The target is DNA ligase from Caerostris darwini.

Target sequence: MYILALPNVFSGVKLYIPPSLDKYDELRRYFIAYDGDLLKEHEISEASHIISPGDQSNPSIPKGSKKITIDWLWDSIKLQKQLPTKMYKPD

Starting minibinder: GPEERKRYRKEVAEELRKDPSAIDSSLSRKMSQIMASFLRLFLDVKKARPDLTLDQAQRIFDKAAEEGGPEAAFKALRNLAQ

Predicted structure:
Amino acid sequence: MYILALPNVFSGVKLYIPPSLDKYDELRRYFIAYDGDLLKEHEISEASHIISPGDQSNPSIPKGSKKITIDWLWDSIKLQKQLPTKMYKPD
Amino acid sequence: GPEERKRYRKEVAEELRKDPSAIDSSLSRKMSQIMASFLRLFLDVKKARPDLTLDQAQRIFDKAAEEGGPEAAFKALRNLAQ
């Protein structure tokens, strides 16, 4: 029996992760494991969060989406809890 | 998909169990600086509020940070001492 349960850190987070990002395979695996909703590029209009800089010029990006740096994902994974996005505003 | 998520959850959980230090990976410089500043302020506020726990301070900080970012978070914590 396996007793360690992972927290659902990214529950409710809909995000496209560009494959060009450094350590993409690892980040994708963690995001999915911690209950993130990984979007395909053509689904970006559904995004709750947007990695910036990156696809921020895409007109399909929702106005209400939260713009965050990639550090938000990594730090949230490392601390095993969803961190406040306003601490990770892009420059 | 659901099969991929189930597999990754098992893999990641096993990795952390075998190597707990994976959680000790370096945080971003910004977050490390924020955590250091938080601790210093918490210790100062605790002088005026001896019954304040770290958990209580963390929750107040995080709530304010979610609403107004780090400046609002530190302001909320400082206000506990007033």

All structures and binding effects here are computed, and only experiments could confirm them.

What does R5K+A13D do in the binder's first helix? The modelled interaction stays about the same, so the starting design remains the current lead. Binder Lys5 keeps the salt bridge that arginine makes with target Asp35, though it stops leaning on Ile32. Binder Asp13 gives up most of alanine's contact with target Leu6, apparently at little cost.

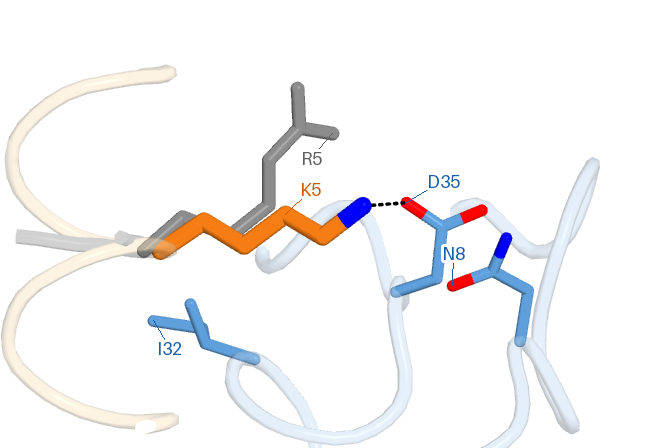
R5K with the old side chain in gray, the new one in orange, and target Asn8, Ile32 and Asp35 in blue. Each close-up shows one of several predicted models, with close polar atoms joined by dashes; the text counts only contacts that most of the models share.

How about E4R+F61M, in the first and third helices? Predicted binding gets much weaker, and the binder cannot be placed reliably. In the current lead, Glu4 pairs with target Arg28 and Phe61 rests on target Met87. Charge repulsion or loss of the aromatic ring could each be responsible.

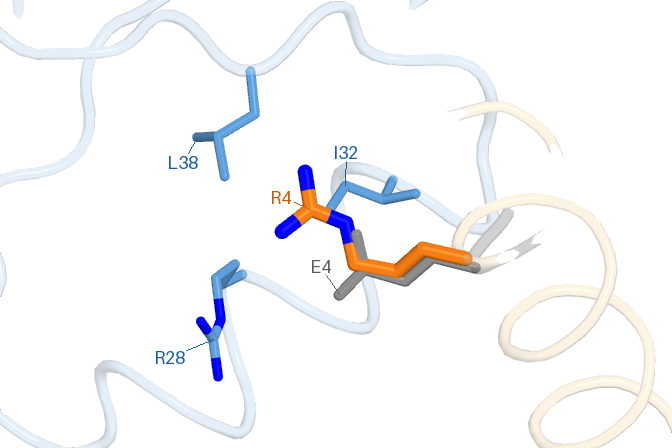
E4R beside target Arg28, Ile32 and Leu38.

What happens with R5K+I34M, which extends to the second helix? Predicted binding is essentially unchanged, and neither mutation is kept. Binder Lys5 again pairs with target Asp35, while Met34 takes over isoleucine's contact with target Met87. Both swaps preserve the basic chemistry, positive in one case and hydrophobic in the other.

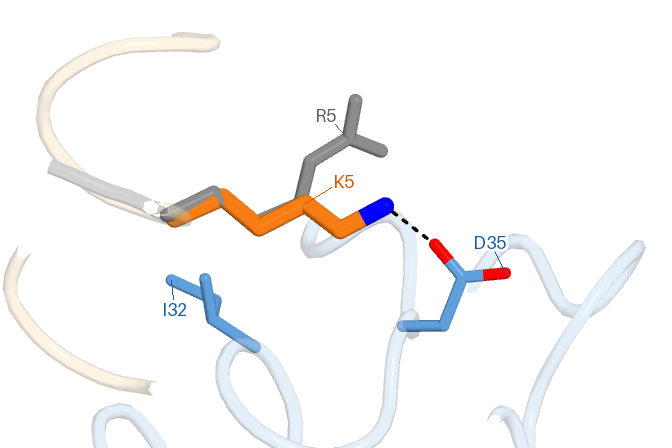
R5K with target Ile32 and Asp35.

Does A13L+F61I make a difference? It is predicted to weaken binding sharply, leaving no trustworthy pose. Leucine may crowd the spot where binder Ala13 meets target Leu6. This is also another poor result without binder Phe61, hinting that its flat ring suits target Met87, although neither design isolates that change.

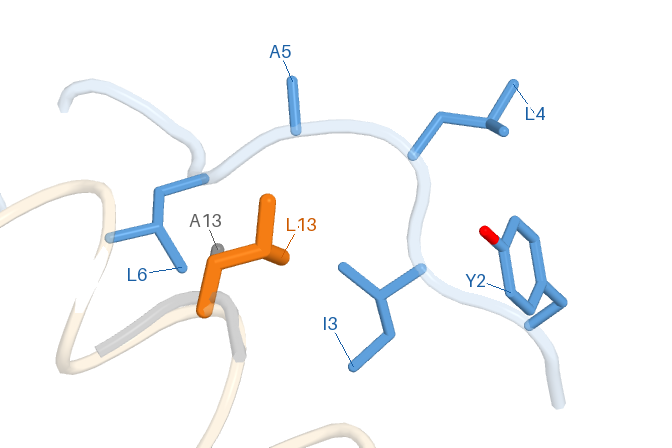
A13L alongside the target stretch from Tyr2 to Leu6.

What comes of E4Y+R9I+Q58E+G68Q, across the first and third helices? The modelled interaction holds roughly steady, and the current lead stays. Binder Tyr4 loses the salt bridge to target Arg28, suggesting that it is dispensable. Binder Ile9 cannot make arginine's hydrogen bonds, but it lies against target Leu6 and Ala33, and binder Arg5 picks up bonds to target Asn8 and the Ala33 backbone. Binder positions 58 and 68 remain peripheral.

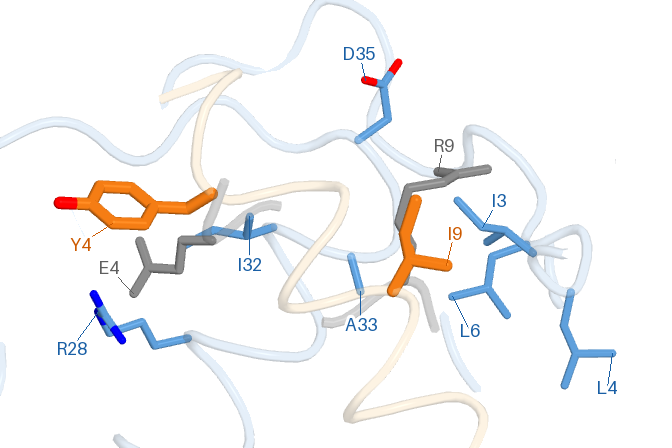
R9I and E4Y with target residues including Leu6, Arg28 and Ala33.

And V12I+P70K, in the first and fourth helices? The modelled interaction gets stronger, making this the current lead. Where binder Pro70 touches target Met87, the longer, positive lysine reaches target Asp91 for a salt bridge and hydrogen-bonds to the Lys89 backbone. Binder Ile12 keeps valine's contacts with target Leu6, Arg29 and Tyr30 but leaves Ala33 and Tyr34. The pose also shifts, bringing binder Leu27 onto target Trp74, so the gain may be spread across the interface.

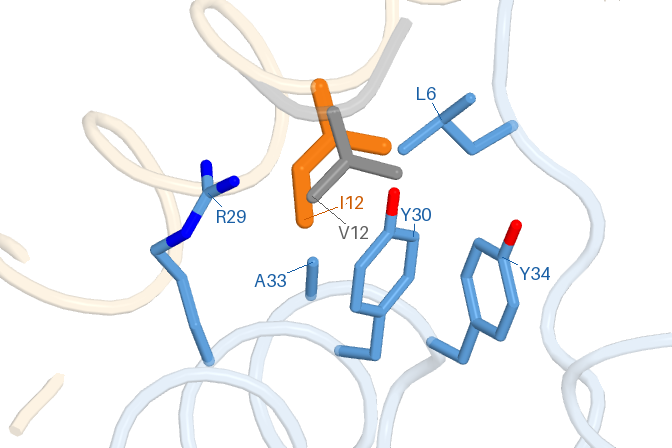
V12I among target Leu6, Arg29, Tyr30, Ala33 and Tyr34.

How does this lead respond to I12L+S32R+F38E? Predicted binding falls steeply, with no dependable pose. Before the change, Ser32 in the binder's loop hydrogen-bonds to target Asp75, and Phe38 in its second helix covers target Met87. Arginine may be too large for the first site and glutamate too polar for the second. Leucine's different branching at binder position 12 could also matter.

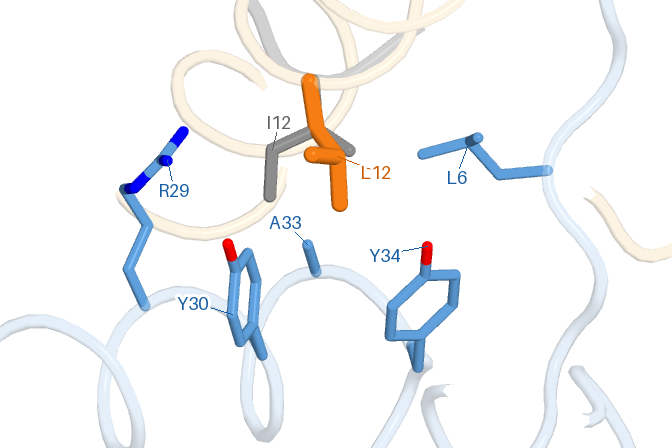
I12L with target Leu6, Arg29, Tyr30 and their neighbors.

What if the loop takes I23Q+L27N? The modelled interaction gets much weaker. Binder Gln23 stays on target Tyr30 and adds a hydrogen bond to Tyr34, and binder Asn27 still meets target Trp74, but both lose target Ile77. Binder Lys70 also loses its partners. Polar amides seem to be poor substitutes for hydrocarbon on this largely hydrophobic patch.

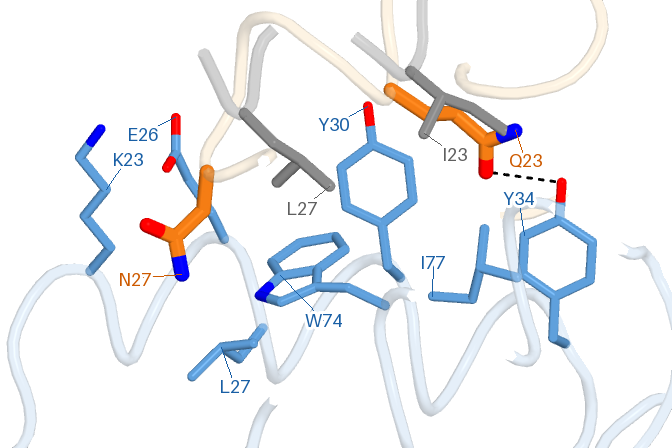
L27N and I23Q near target Tyr30, Tyr34, Trp74 and Ile77.

Where does E11R+D24N+D55R take the design? Toward far weaker predicted binding, without a credible pose. The original binder acids all form salt bridges: Glu11 with target Arg29, Asp24 with target Lys78, and third-helix Asp55 with target Lys81. The new arginines would face positive partners, so repulsion is a likely explanation.

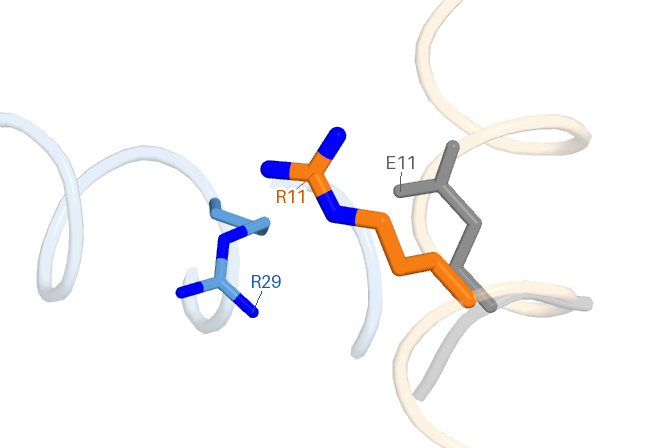
E11R and target Arg29.

What is the effect of R29F+K70W, in the loop and fourth helix? The pair is predicted to weaken binding. Binder Arg29 engages target Asp71, Trp74 and Lys78, whereas phenylalanine finds no lasting partner. Binder Trp70 settles on target Pro84 and Met87, giving up the polar links to Lys89 and Asp91, and the pose moves. The new packing apparently does not repay those losses.

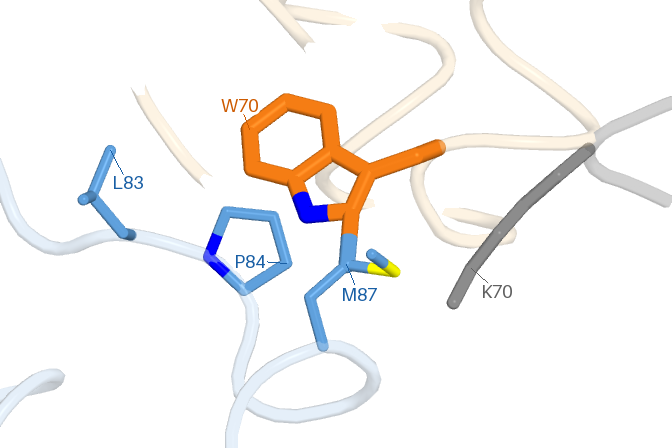
K70W near target Leu83, Pro84 and Met87, with the old binder overlaid on the new pose.

Back in the first helix, how does E4D+R9G fare? The modelled interaction weakens greatly. Binder Asp4 preserves the salt bridge to target Arg28, which points suspicion at Gly9. It loses arginine's hydrogen bonds and most of the contact with target Leu6 and Ala33, and the binder shifts. Since isoleucine is tolerated here in an earlier design, the trouble may be missing bulk or glycine's tendency to loosen helices.

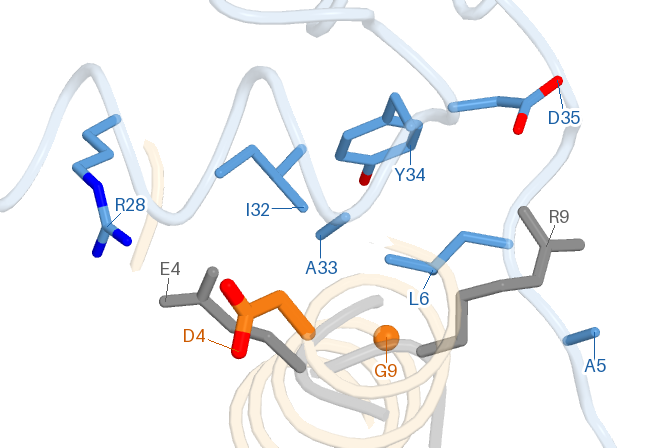
R9G and E4D with target residues including Leu6, Arg28 and Ala33.

What about R17E+D24N+S26E+M31L, in the first helix and loop? Predicted binding strengthens, and this becomes the current lead. Binder Leu31 nestles against target Asp75, Lys78 and Leu79, where methionine meets only Leu79. Binder Asn24 loses the salt bridge to target Lys78, binder position 26 loses its hydrogen bond to target Glu26, and binder Glu17 only grazes the target. Leucine's fit is a plausible source of the gain, though it is not tested alone.

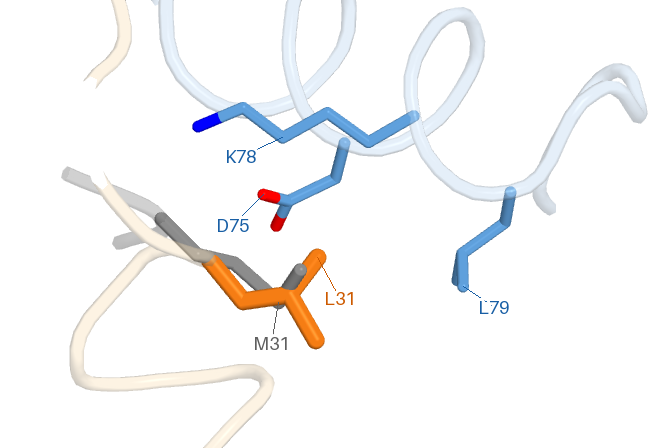
M31L against target Asp75, Lys78 and Leu79.

Does R5K+Q58L change the picture? The modelled interaction gets stronger, and both mutations carry forward. In the binder's third helix, Gln58 hardly reaches target Pro84, while leucine sits against its nonpolar ring. Binder Lys5 retains the salt bridge to target Asp35, and binder Asp62 gains a hydrogen bond to the target's Lys86 backbone. Earlier designs containing R5K show no real change, so Leu58 is the likelier contributor.

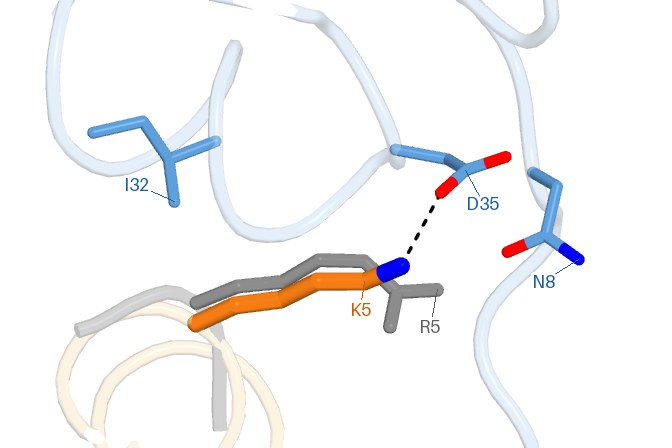
R5K near target Asn8, Ile32 and Asp35.

What follows from A13W+L27W+D55E+K70V? Binding is predicted to be much weaker, and the binder's placement becomes uncertain. Tryptophan may not fit where binder Ala13 meets target Leu6, or where binder Leu27 lies among target Tyr30, Trp74 and Ile77. Binder Val70 also lacks the amine that can bond to the target's Lys89 backbone, while Glu55 at least keeps the charge that suits target Lys81.

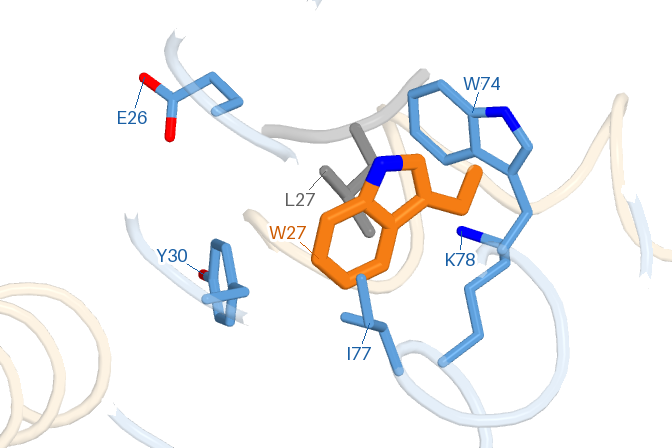
L27W overlaid on the earlier design's pose, near target Tyr30, Trp74, Ile77 and Lys78.

How does R29K+K30P+R59A, in the loop and third helix, turn out? It is predicted to strengthen binding and becomes the current lead. Binder Lys29 drops arginine's contacts with target Asp71 and Trp74 but keeps its backbone hydrogen bond to target Lys78. The backbones of binder Pro30 and Glu26 now bond to that lysine too, so proline may be holding the loop in a suitable shape. Binder position 59 has no steady contact before or after.

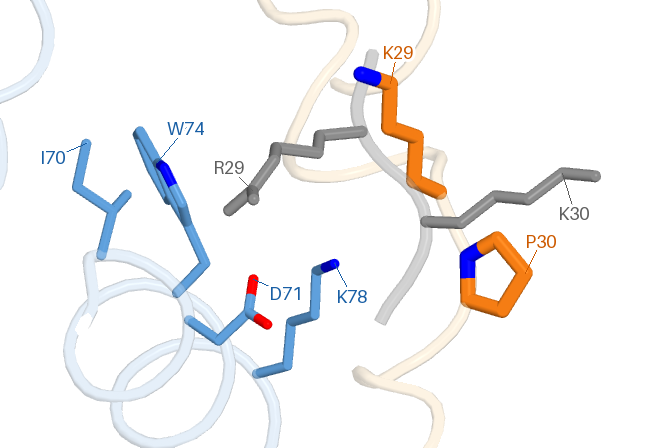
R29K and K30P with target Ile70, Asp71, Trp74 and Lys78.

What does M35L+L58I do in the second and third helices? The modelled interaction gets weaker, so the pair is dropped. Binder Leu35 meets target Asp75 and Leu79 but loses methionine's reach to Leu83 and Met87. Binder Ile58 leaves target Pro84 for Leu79 and Lys81, and the loop loses some of its hold on target Lys78. Shape seems to matter here even among hydrophobic side chains.

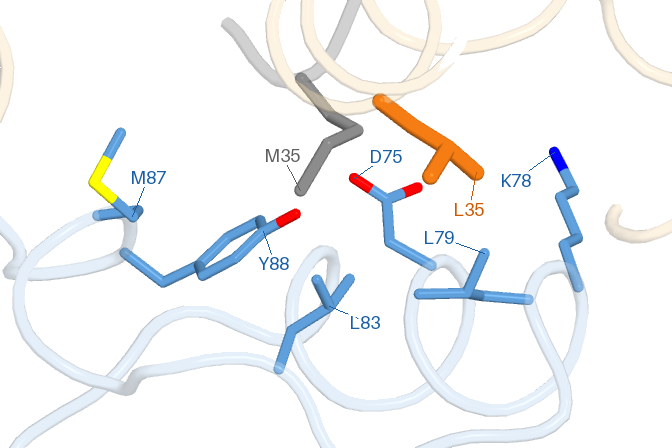
M35L among target residues including Asp75, Leu79, Leu83 and Met87.

The best design overall combines V12I+P70K, R17E+D24N+S26E+M31L, R5K+Q58L and R29K+K30P+R59A. Its interface is confidently modelled, and its predicted binding is far stronger than that of the starting design.

Final sequence: GPEEKKRYRKEIAEELEKDPSAINSELSKPLSQIMASFLRLFLDVKKARPDLTLDQALAIFDKAAEEGGKEAAFKALRNLAQ

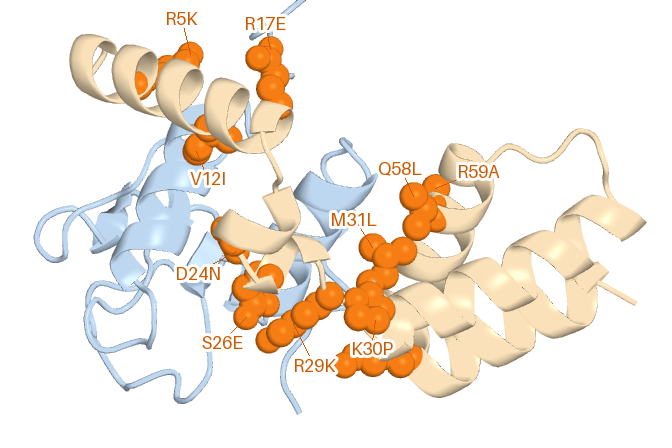
The final complex, with the target in pale blue, the binder in pale orange and side chains that differ from the start as orange spheres.

So what does this target want? Along the binder's first helix, the predictions favor acids at 11 and 15 facing target Arg29, and either lysine or arginine at 5 facing target Asp35. Binder Tyr8, never varied, joins Ile12 and a substantial side chain at 9 in covering the surface around target Leu6, Tyr30 and Ala33. In the loop, they favor hydrophobic residues at 23, 27 and 31, a small hydrogen-bonding Ser32 at target Asp75, and a backbone that gathers around target Lys78, as it does with Pro30.

In the later helices, the favored arrangement puts binder Ile34, Met35, Phe38 and Phe61 around target Met87, Leu58 on target Pro84, an acid at 55 opposite target Lys81, and Lys70 by target Lys89 and Asp91. Because every design changes several residues, the warnings are inferences. Still, the predictions argue against giving the binder positive charges at 11 or 55, glycine at 9, bulky residues at 13 or 32, polar residues in its hydrophobic patches, a hydrophobic replacement for Lys70, or anything that removes the ring at 61.